# Mutations in a minibinder against a replication C family protein

The target was a replication C family protein from Burkholderiales.

Target sequence: MTRTAGKTTSAPPRVVRLSHPFGLCQLFRPLPKDGSPRPVLNETYQYGELSLRFSAREALGVPEQTLLLALLELAQEQHRRRPSEHRLDQADRSEVGSLLWSSLHLQAEAGAIRELPPTLRLECSWSELHRRCGSASVGGSANDVRRESLARLCEVTVWERDGATHTVRSCRLVSWLVGDNQRVHVALNHRLAAALLSPGYAQVLLSERLTLPSHTAMLVHAFLSTCLGQGKSMSIGYETLVERLWPSTGTPPTASKRKRRLSDVTSAVRAIGRLESWKVQLAPTVAEVTRMKSSACASNGRPAARAEPREAREPMPAAREMTRPSHFALSTSSYGEQPFWQKLSSDKPLPRNDEASTTL

Starting binder sequence: MLTPEEALRKVKRLLSEFVDDDPDDDDMRPKVFVQQRSDGSIMIYIFRGGRVYVIFFRKLVDEKLRKSLRYLFGRR

Structure prediction before any mutation:
């Protein structure tokens, strides 16, 4: 084959880098199918002095998660190929870049305005998005479905408070516009971009995700991919997975609904166990899950300049029977210290007005 | 109800009864994440020694948290 790898060769692995908060937080959930409205999204994540609150009128589902992963794949590929063309910061004066930037950033307080962190942008056709999401659909109807999902991603606001740097800011999860010739332009939240620029990310194998038989399996797969590095194992209880996927609504589910949810997560874990990258052993109340080393993912989890965070060499698993996702913290700095991506995000303070922080 | 920051500090404080929070081997330093939901329930992630532990509470109670941490880390 003499063509560029992404065009005509054997398919390269589709490894997507995902920042851990976006895989651990319940942004993406099973959606009601009975015509009920989607629940509101309001989730808070705490690590060290960093607090992230995700809010939107509607919680997201598998279509939005798949789209986000496809956008991250595209951004990583385009940045690798032409880094200067796909980096986006406050100084960008192009018409598209400035619009993407201004739509992405909502507010910041004085401590956050020294420099707004740089991010990444990407550009593609609707057809490319459909293909990357695993859809054979084309045409205006498919574009409308993707547009709806993209709009929902854009509606998510990430409220960030960092006690170590005394910053408070809010940004969209993504910003987007459709330009000339139906080109789709997207800019990523800076914390999503950080996983593409720096060590400290989860690896989600998009090609195998797209073969899974259910939305529940796709959601469990993304969660396990966030928890487990290559070659690592964990024990996870089925009830813990149910609680992870379906947040409490204040009223306990009926026995029938709970039984159905347990069946759904058990089936999901079993389906993941049929993938070559995973080995699963189902016990009565827990699953033993191993993420196999994949030649596609082995040493390519990081940029060369930032290869070798501490997570790559996991110690022997302990012989404990409780629920245990794999390591996560080696992908981010140690607790109580400013994470590596936090340093990068402080390079260029935002010249912001004086809008106050969100009240709790 | 505790804020997520208060919950994280409580988890770290109680965890220090069972593990060294400043070990020579950085892999043995526990790293703790908390996700709090709107109903007050808490998912706790503890990364240590190349493993991660997931603990769920509908309400965070010191006695129950200490029991869970002793079970996971306190055995000899």
């Amino acid at each position: 084959m003499t063509r560029t790898a992404g065009k005509t060769t054997s398919a390269p692995p589709r490894v997507v880098r995902l920042s851990h908060p976006f895989g651990l937080c319940q942004l993406f959930r099973p959606l009601p199918k009975d015509g009920s409205p989607r629940p509101v999204l309001n989730e808070t994540y705490q690590y060290g002095e960093l607090s992230l609150r995700f809010s939107a009128r509607e919680a997201l589902g598998v279509p939005e998660q798949t789209l986000l992963l496809a956008l991250l794949e595209l951004a990583q590929e385009q940045h690798r190929r032409r880094p200067s063309e796909h980096r986006l910061d406050q100084a960008d004066r192009s018409e598209v870049g400035s619009l993407l930037w201004s739509s992405l950033h909502l507010q910041a307080e004085a401590g956050a305005i020294r420099e707004l962190p740089p991010t990444l942008r990407l550009e593609c056709s609707w057809s490319e998005l459909h293909r990357r999401c695993g859809s054979a659909s084309v045409g205006g109807s498919a574009n409308d479905v993707r547009r709806e999902s993209l709009a929902r991603l854009c509606e998510v606001t990430v409220w960030e408070r960092d006690g170590a740097t005394h910053t408070v800011r809010s940004c969209r999860l993504v910003s987007w516009l459709v330009g000339d010739n139906q080109r789709v332009h997207v800019a990523l939240n800076h914390r999503l971009a950080a996983a593409l620029l720096s060590p400290g990310y989860a690896q989600v194998l998009l090609s195998e995700r797209l073969t899974l038989p259910s939305h529940t399996a796709m959601l469990v797969h993304a969660f396990l991919s966030t928890c487990l590095g290559q070659g690592k194992s964990m024990s996870i209880g089925y009830e813990t997975l149910v609680e992870r996927l379906w947040p409490s609504t204040g009223t306990p589910p009926t026995a029938s609904k709970r039984k159905r949810r347990l069946s759904d997560v058990t089936s999901a874990v079993r389906a993941i166990g049929r993938l070559e990258s995973w080995k699963v052993q189902l016990a009565p109340t827990v699953a033993e899950v191993t993420r196999m080393k994949s030649s596609a993912c082995a040493s390519n989890g990081r940029p060369a300049a930032r290869a070798e965070p501490r997570e790559a060499r996991e110690p022997m698993p302990a012989a404990r029977e409780m629920t245990r996702p794999s390591h996560f913290a080696l992908s981010t700095s140690s607790y109580g210290e400013q994470p590596f991506w936090q340093k990068l995000s402080s390079d260029k303070p935002l010249p912001r007005n004086d809008e106050a922080s969100t009240t709790l | 109800m505790l804020t997520p920051e208060e919950a994280l500090r409580k988890v770290k404080r109680l965890l220090s009864e069972f593990v060294d929070d400043d070990p020579d081997d950085d892999d043995m330093r526990p790293k703790v994440f908390v996700q709090q939901r709107s109903d007050g329930s808490i998912m706790i992630y503890i990364f240590r020694g190349g493993r991660v532990y997931v603990i769920f509470f509908r309400k965070l109670v010191d006695e129950k948290l200490r029991k869970s941490l002793r079970y996971l880390f306190g055995r000899r």

All structures and binding outcomes here were computed, and none was measured in an experiment.

## L8A

When L8A was introduced, the predicted complex was about as tight as with the starting design, which remained the baseline. Leu8, in the binder's first helix, had rested against target Gln46, Tyr47 and Gly48, whereas the shorter alanine only grazed Gln46. The binder settled a little differently, bringing its Phe33 against target Leu24 and its Tyr45 into a hydrogen bond with target Arg244. These gains may have offset the lost leucine packing.

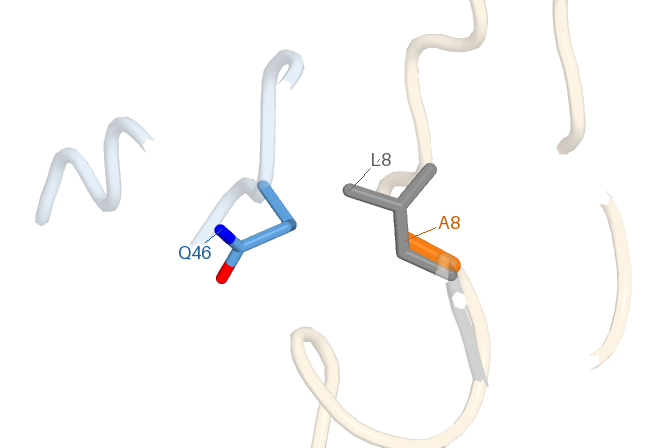
L8A beside target Gln46, with the old binder overlaid on the new pose, the old side chain in gray, the new one in orange and the target in blue. Each close-up shows one of several predicted models, with close polar atoms joined by dashes; some don't hold up in repeat predictions, and the text doesn't count them.

## R37L and V54D

Per the model, binding after R37L and V54D fell far below the baseline, and the pair was dropped. No reliable placement of the binder emerged. Arg37, on its first strand, had hydrogen-bonded to target Gln26 and the backbone of Glu243, which a leucine side chain cannot do. Val54, on the third strand, had lightly touched target Thr240, and aspartate put a charge there with a poor fit to β structure. Either mutation could have been responsible.

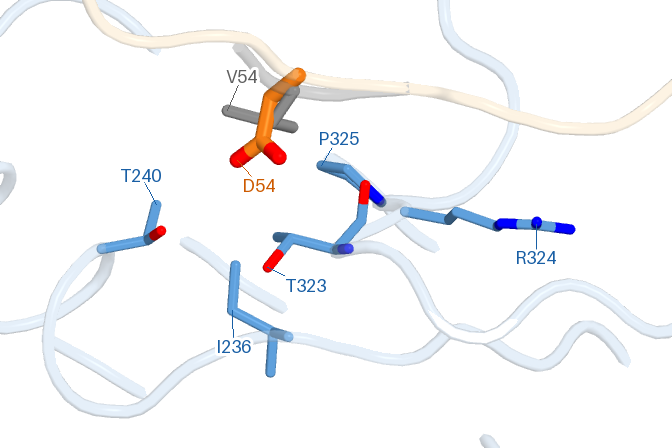
V54D overlaid on the earlier pose, near target Ile236, Thr240 and Arg324.

## R51N

The binder with R51N was expected to hold the target less avidly than the baseline, so Arg51 stayed. This third-strand arginine had brushed target Ser233, Met234 and the stretch from Arg324 to His327. Asparagine kept no consistent contact, and the binder moved somewhat. The lost contacts were so light that they offered little explanation for the decline.

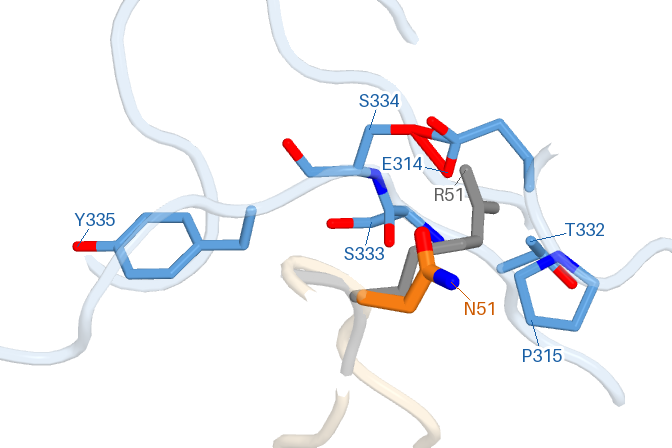
R51N with the old binder overlaid on the new pose, near target Glu314, Pro315 and Thr332 to Tyr335.

## F56Y

With F56Y in place, the modelled complex was about as tight as before, and the mutation was not kept. Phe56, on the binder's third strand, had lain against target Glu243. Tyrosine preserved that contact and added a hydrogen bond to the same glutamate. After a small repositioning, binder Ser38 also met target Asn42, and binder Asp39 bonded to the backbone of target Ser248. The extra bonds brought no clear benefit, perhaps because exposed polar groups must give up bonds to water to form them.

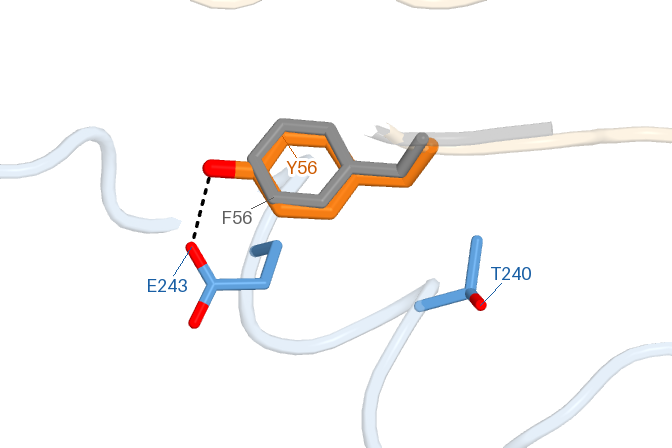
F56Y beside target Thr240 and Glu243.

## K31D and R51Q

Predicted binding after K31D and R51Q moved downward from the baseline, and neither was retained. Position 31, on the binder's first strand, had no lasting target contact as lysine or aspartate. Gln51 kept only a light touch on target Ser233 from the arginine's broader reach, and the binder adopted a different pose. Both mutations made the binder more negative, but this variant alone could not separate their effects.

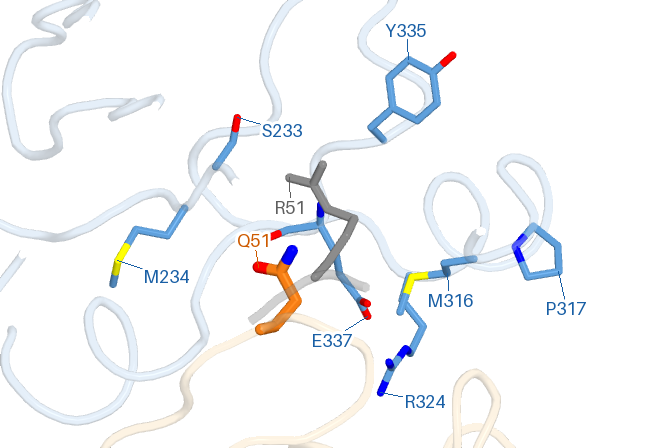
R51Q with target Ser233, Met234 and Arg324 among the surrounding residues.

## D26E and F57Y

The variant carrying D26E and F57Y was predicted to bind about as avidly as the baseline, which was left in place. Neither binder position 26, in a loop, nor position 57, on the third strand, engaged the target consistently before or after. Although the pose drifted, the result was in keeping with conservative substitutions outside the interface.

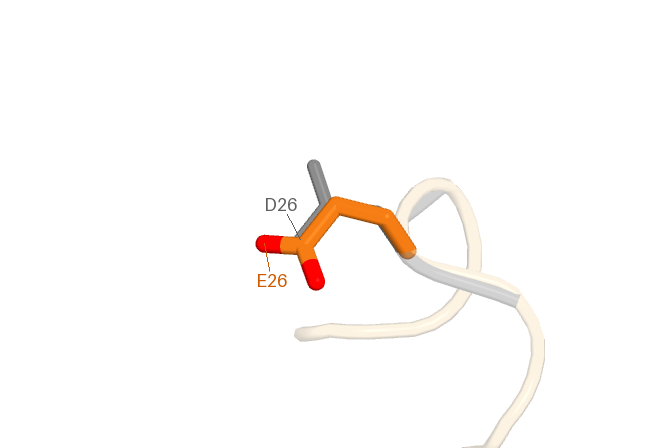
D26E with the old binder overlaid on the new pose and no target residue near enough to show.

## R51Q

When R51Q was introduced alone, the computed complex was weaker than the baseline, and the mutation was set aside. The binder docked differently, with Gln51 grazing target Leu344 in place of the arginine's neighbors around Ser233 and Arg324. R51Q was therefore sufficient for a predicted loss without K31D. Glutamine's different partners in the two variants suggested that it had no settled place on the target.

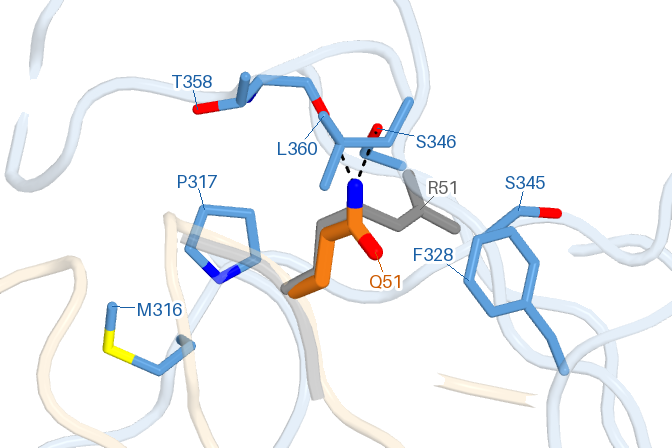
R51Q with the old binder overlaid on the new pose, near target Met316, Phe328, Ser345 and Ser346.

## R51S

In the model, R51S moved binding neither up nor down to any clear degree, and the baseline kept its arginine. Serine gave up the light contacts with target Ser233, Met234 and Arg324 to His327, and the binder shifted. Neither those contacts nor a positive charge at position 51 thus appeared essential. The contacts did not reveal why serine was tolerated when asparagine and glutamine were not.

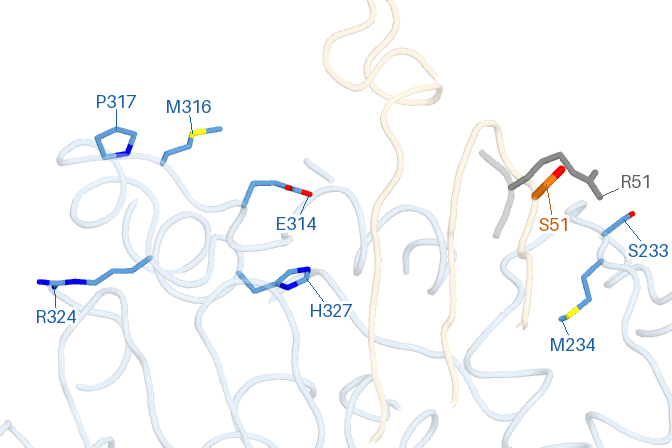
R51S near target Ser233, Met234, Arg324 and His327.

## R51E

The binder with R51E was expected to bind less avidly than the baseline and was not carried forward. In a changed pose, Glu51 lay against target Ser333 and Ser334 and made a backbone hydrogen bond with Tyr335. These contacts were closer than the arginine's had been, but involved another part of the target. Charge reversal may have disfavored the original arrangement, although charge alone could not explain the mixed results with neutral residues here.

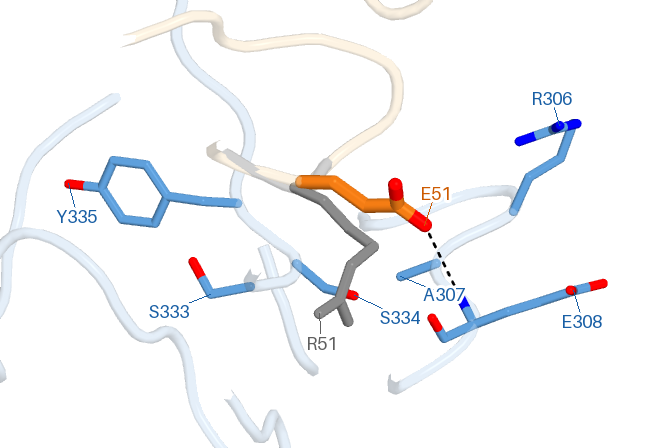
R51E with the old binder overlaid on the new pose, near target Arg306 to Glu308 and Ser333 to Tyr335.

## V34D and R37P

Once V34D and R37P were introduced, the predicted complex was far weaker, with no dependable pose, and both were discarded. Binder Val34 had made a backbone hydrogen bond with target Gln46, part of the pairing between the binder's first strand and a target strand. Aspartate favors that conformation much less than valine does. Proline removed Arg37's side-chain bonds to target Gln26 and Glu243, along with a backbone NH. Disrupted strand pairing was a plausible cause. Both variants that replaced Arg37 fared very poorly, but each included another mutation, so the arginine's own contribution remained uncertain.

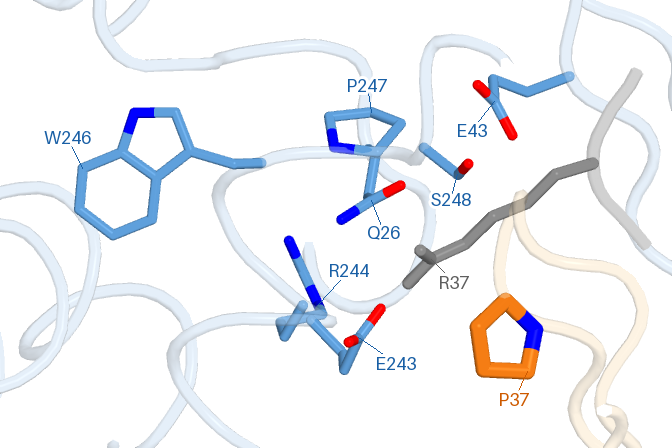
R37P overlaid on the earlier pose, near target Gln26, Glu43, Glu243 and Arg244.

## P30L and Q36K

By the model's estimate, binding after P30L and Q36K stayed roughly level with the baseline, so neither was adopted. Binder loop position 30 had no persistent target contact as proline or leucine. On the first strand, Lys36 kept the backbone hydrogen bond that Gln36 had made with target Thr44, even though the overall pose changed. A main-chain bond can survive a side-chain swap, which probably explained the tolerance.

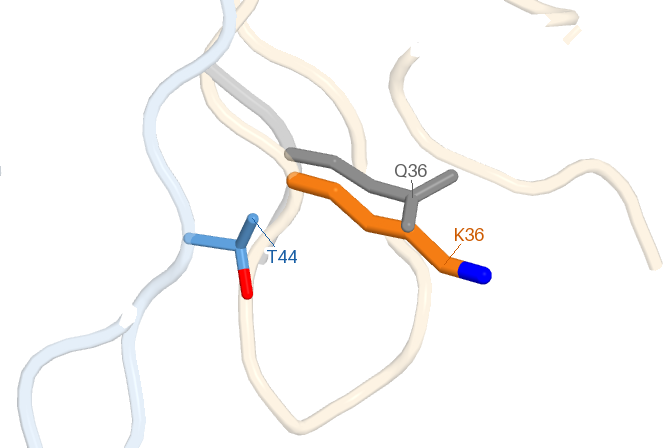
Q36K opposite target Thr44.

## R9E and Q35A

The binder with R9E and Q35A was predicted to bind far more avidly and became the new baseline. Position 9, in the binder's first helix, made no sustained target contact in either form. Gln35, on the first strand, had hydrogen-bonded to target Glu43. Alanine gave up that bond and sat lightly against target Leu24, Thr44 and Tyr45. As the binder adjusted, its Phe33 reached target Leu24, its Ser38 met Asn42, and its Asp39 bonded to the backbone of Ser248.

A smaller residue at position 35 may have let the paired strands sit more snugly, while R9E may have acted through overall charge or helix stability. Neither was tried alone, so the credit belonged to the pair. The gains at Phe33, Ser38 and Asp39 had also appeared in variants with unchanged predicted binding, and so were not a full explanation.

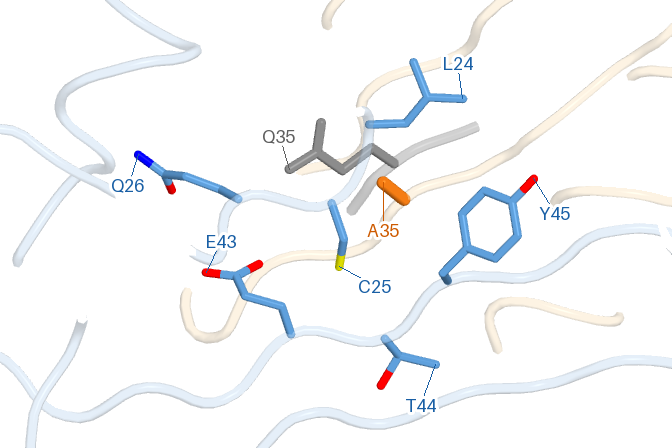
Q35A among target Leu24, Gln26, Glu43, Thr44 and Tyr45.

## D26L and I55L

When D26L and I55L were added, the modelled complex was about as tight as the R9E/Q35A baseline, which was kept. Binder loop position 26 and third-strand position 55 had no regular target contact with either their old or new side chains. The pose differed, but neither leucine found a partner on the target.

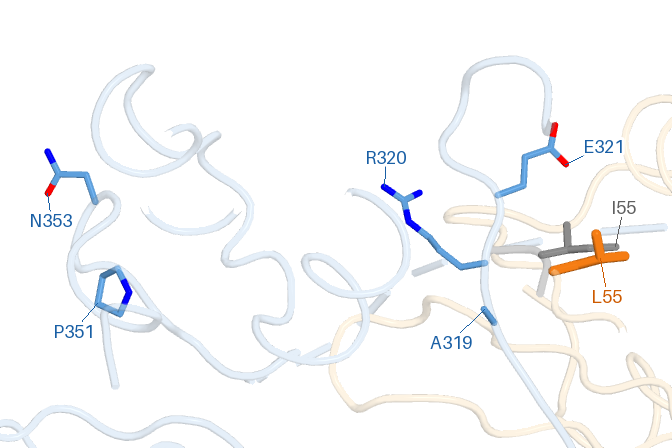
I55L near target Ala319 to Glu321, Pro351 and Asn353.

## I42F

Per the model, binding after I42F moved upward, and the mutation joined R9E and Q35A in the baseline. Position 42, on the binder's second strand, had no stable target contact as isoleucine or phenylalanine. The binder shifted, and its Arg37 lost contact with target Pro247, so the contacts did not account for the gain. The larger ring may have improved packing within the binder and steadied the sheet it presented to the target.

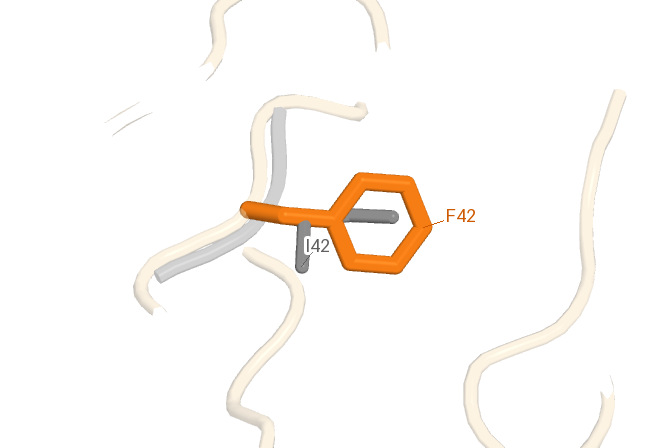
I42F, with no target residue near enough to show.

## Q36S and S38T

The binder with Q36S and S38T was expected to bind less avidly than the baseline, and the pair was left out. Ser36 preserved the first strand's backbone hydrogen bond with target Thr44. In the following loop, Ser38 had made a backbone hydrogen bond with target Asn42, whereas Thr38 merely rested against it.

Nearby, binder Arg37 left target Glu43 and gained a hydrogen bond with Gln26 and a salt bridge with Glu243. Binder Asp39 switched its bond from the backbone of target Ser248 to the side chain. Fraying at the end of the strand pairing may have outweighed these new bonds, though the two mutations were not tested separately.

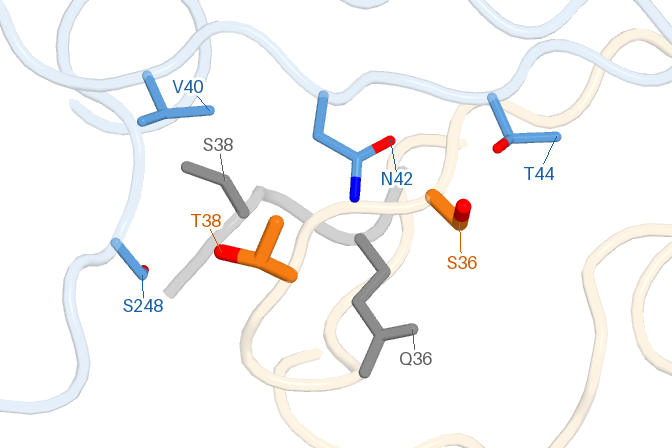
Q36S and S38T beside target Val40, Asn42, Thr44 and Ser248.

## The final design

The best design overall carried R9E, Q35A and I42F. Its predicted binding was far better than the starting design's, and its interface was modelled with confidence.

Final binder sequence: MLTPEEALEKVKRLLSEFVDDDPDDDDMRPKVFVAQRSDGSFMIYIFRGGRVYVIFFRKLVDEKLRKSLRYLFGRR

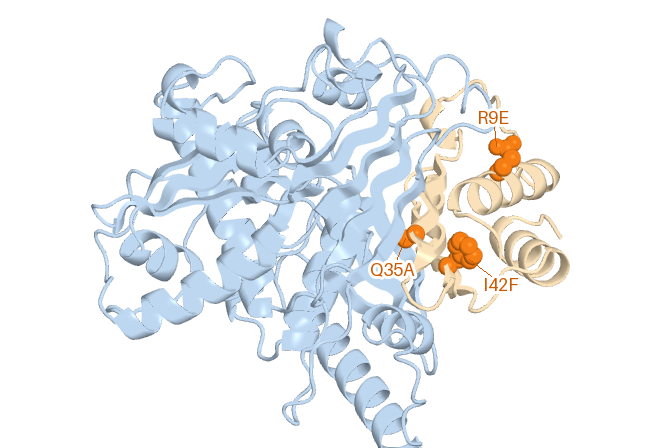
The whole final complex, with the target in pale blue, the binder in pale orange and the side chains that differ from the start as orange spheres.

## What the predictions favor against this target

The predictions favored a binder strand paired along the target's, with backbone hydrogen bonds from binder Val34, Gln36 and Ser38 to target Gln46, Thr44 and Asn42. The preferred strand had a small alanine at position 35, introduced together with Glu9, and serine just beyond its end. Variants that put aspartate and proline into this strand, or combined Ser36 with Thr38, fared worse.

Hydrophobic and aromatic side chains flanked this pairing. Binder Phe33 covered target Leu24, Tyr45 and Tyr47, while binder Tyr45 lay against Leu24 and Phe223 and hydrogen-bonded to Arg244 and the Leu24 backbone. Binder Phe47, Val52 and Val54 together covered target Phe223, Cys227, Met234 and Ile236, making charge at position 54 a likely liability. Binder Met43 and Phe56 rested on target Arg244 and Glu243. Leu8 lay over target Gln46 to Gly48, though alanine had been tolerated there in the starting design.

Charged and polar residues completed the interface. Binder Arg37 bonded to the backbone of target Glu243 and Arg244, and binder Asp39 to that of Ser248. Salt bridges joined binder Arg58 to target Glu243, Glu5 to Arg161, and Arg51 to Glu288. The predictions supported keeping Arg37 and avoiding asparagine, glutamine or glutamate at position 51. They also favored phenylalanine at position 42, away from the target, while extra hydrogen bonds at the interface did not by themselves ensure better predicted binding.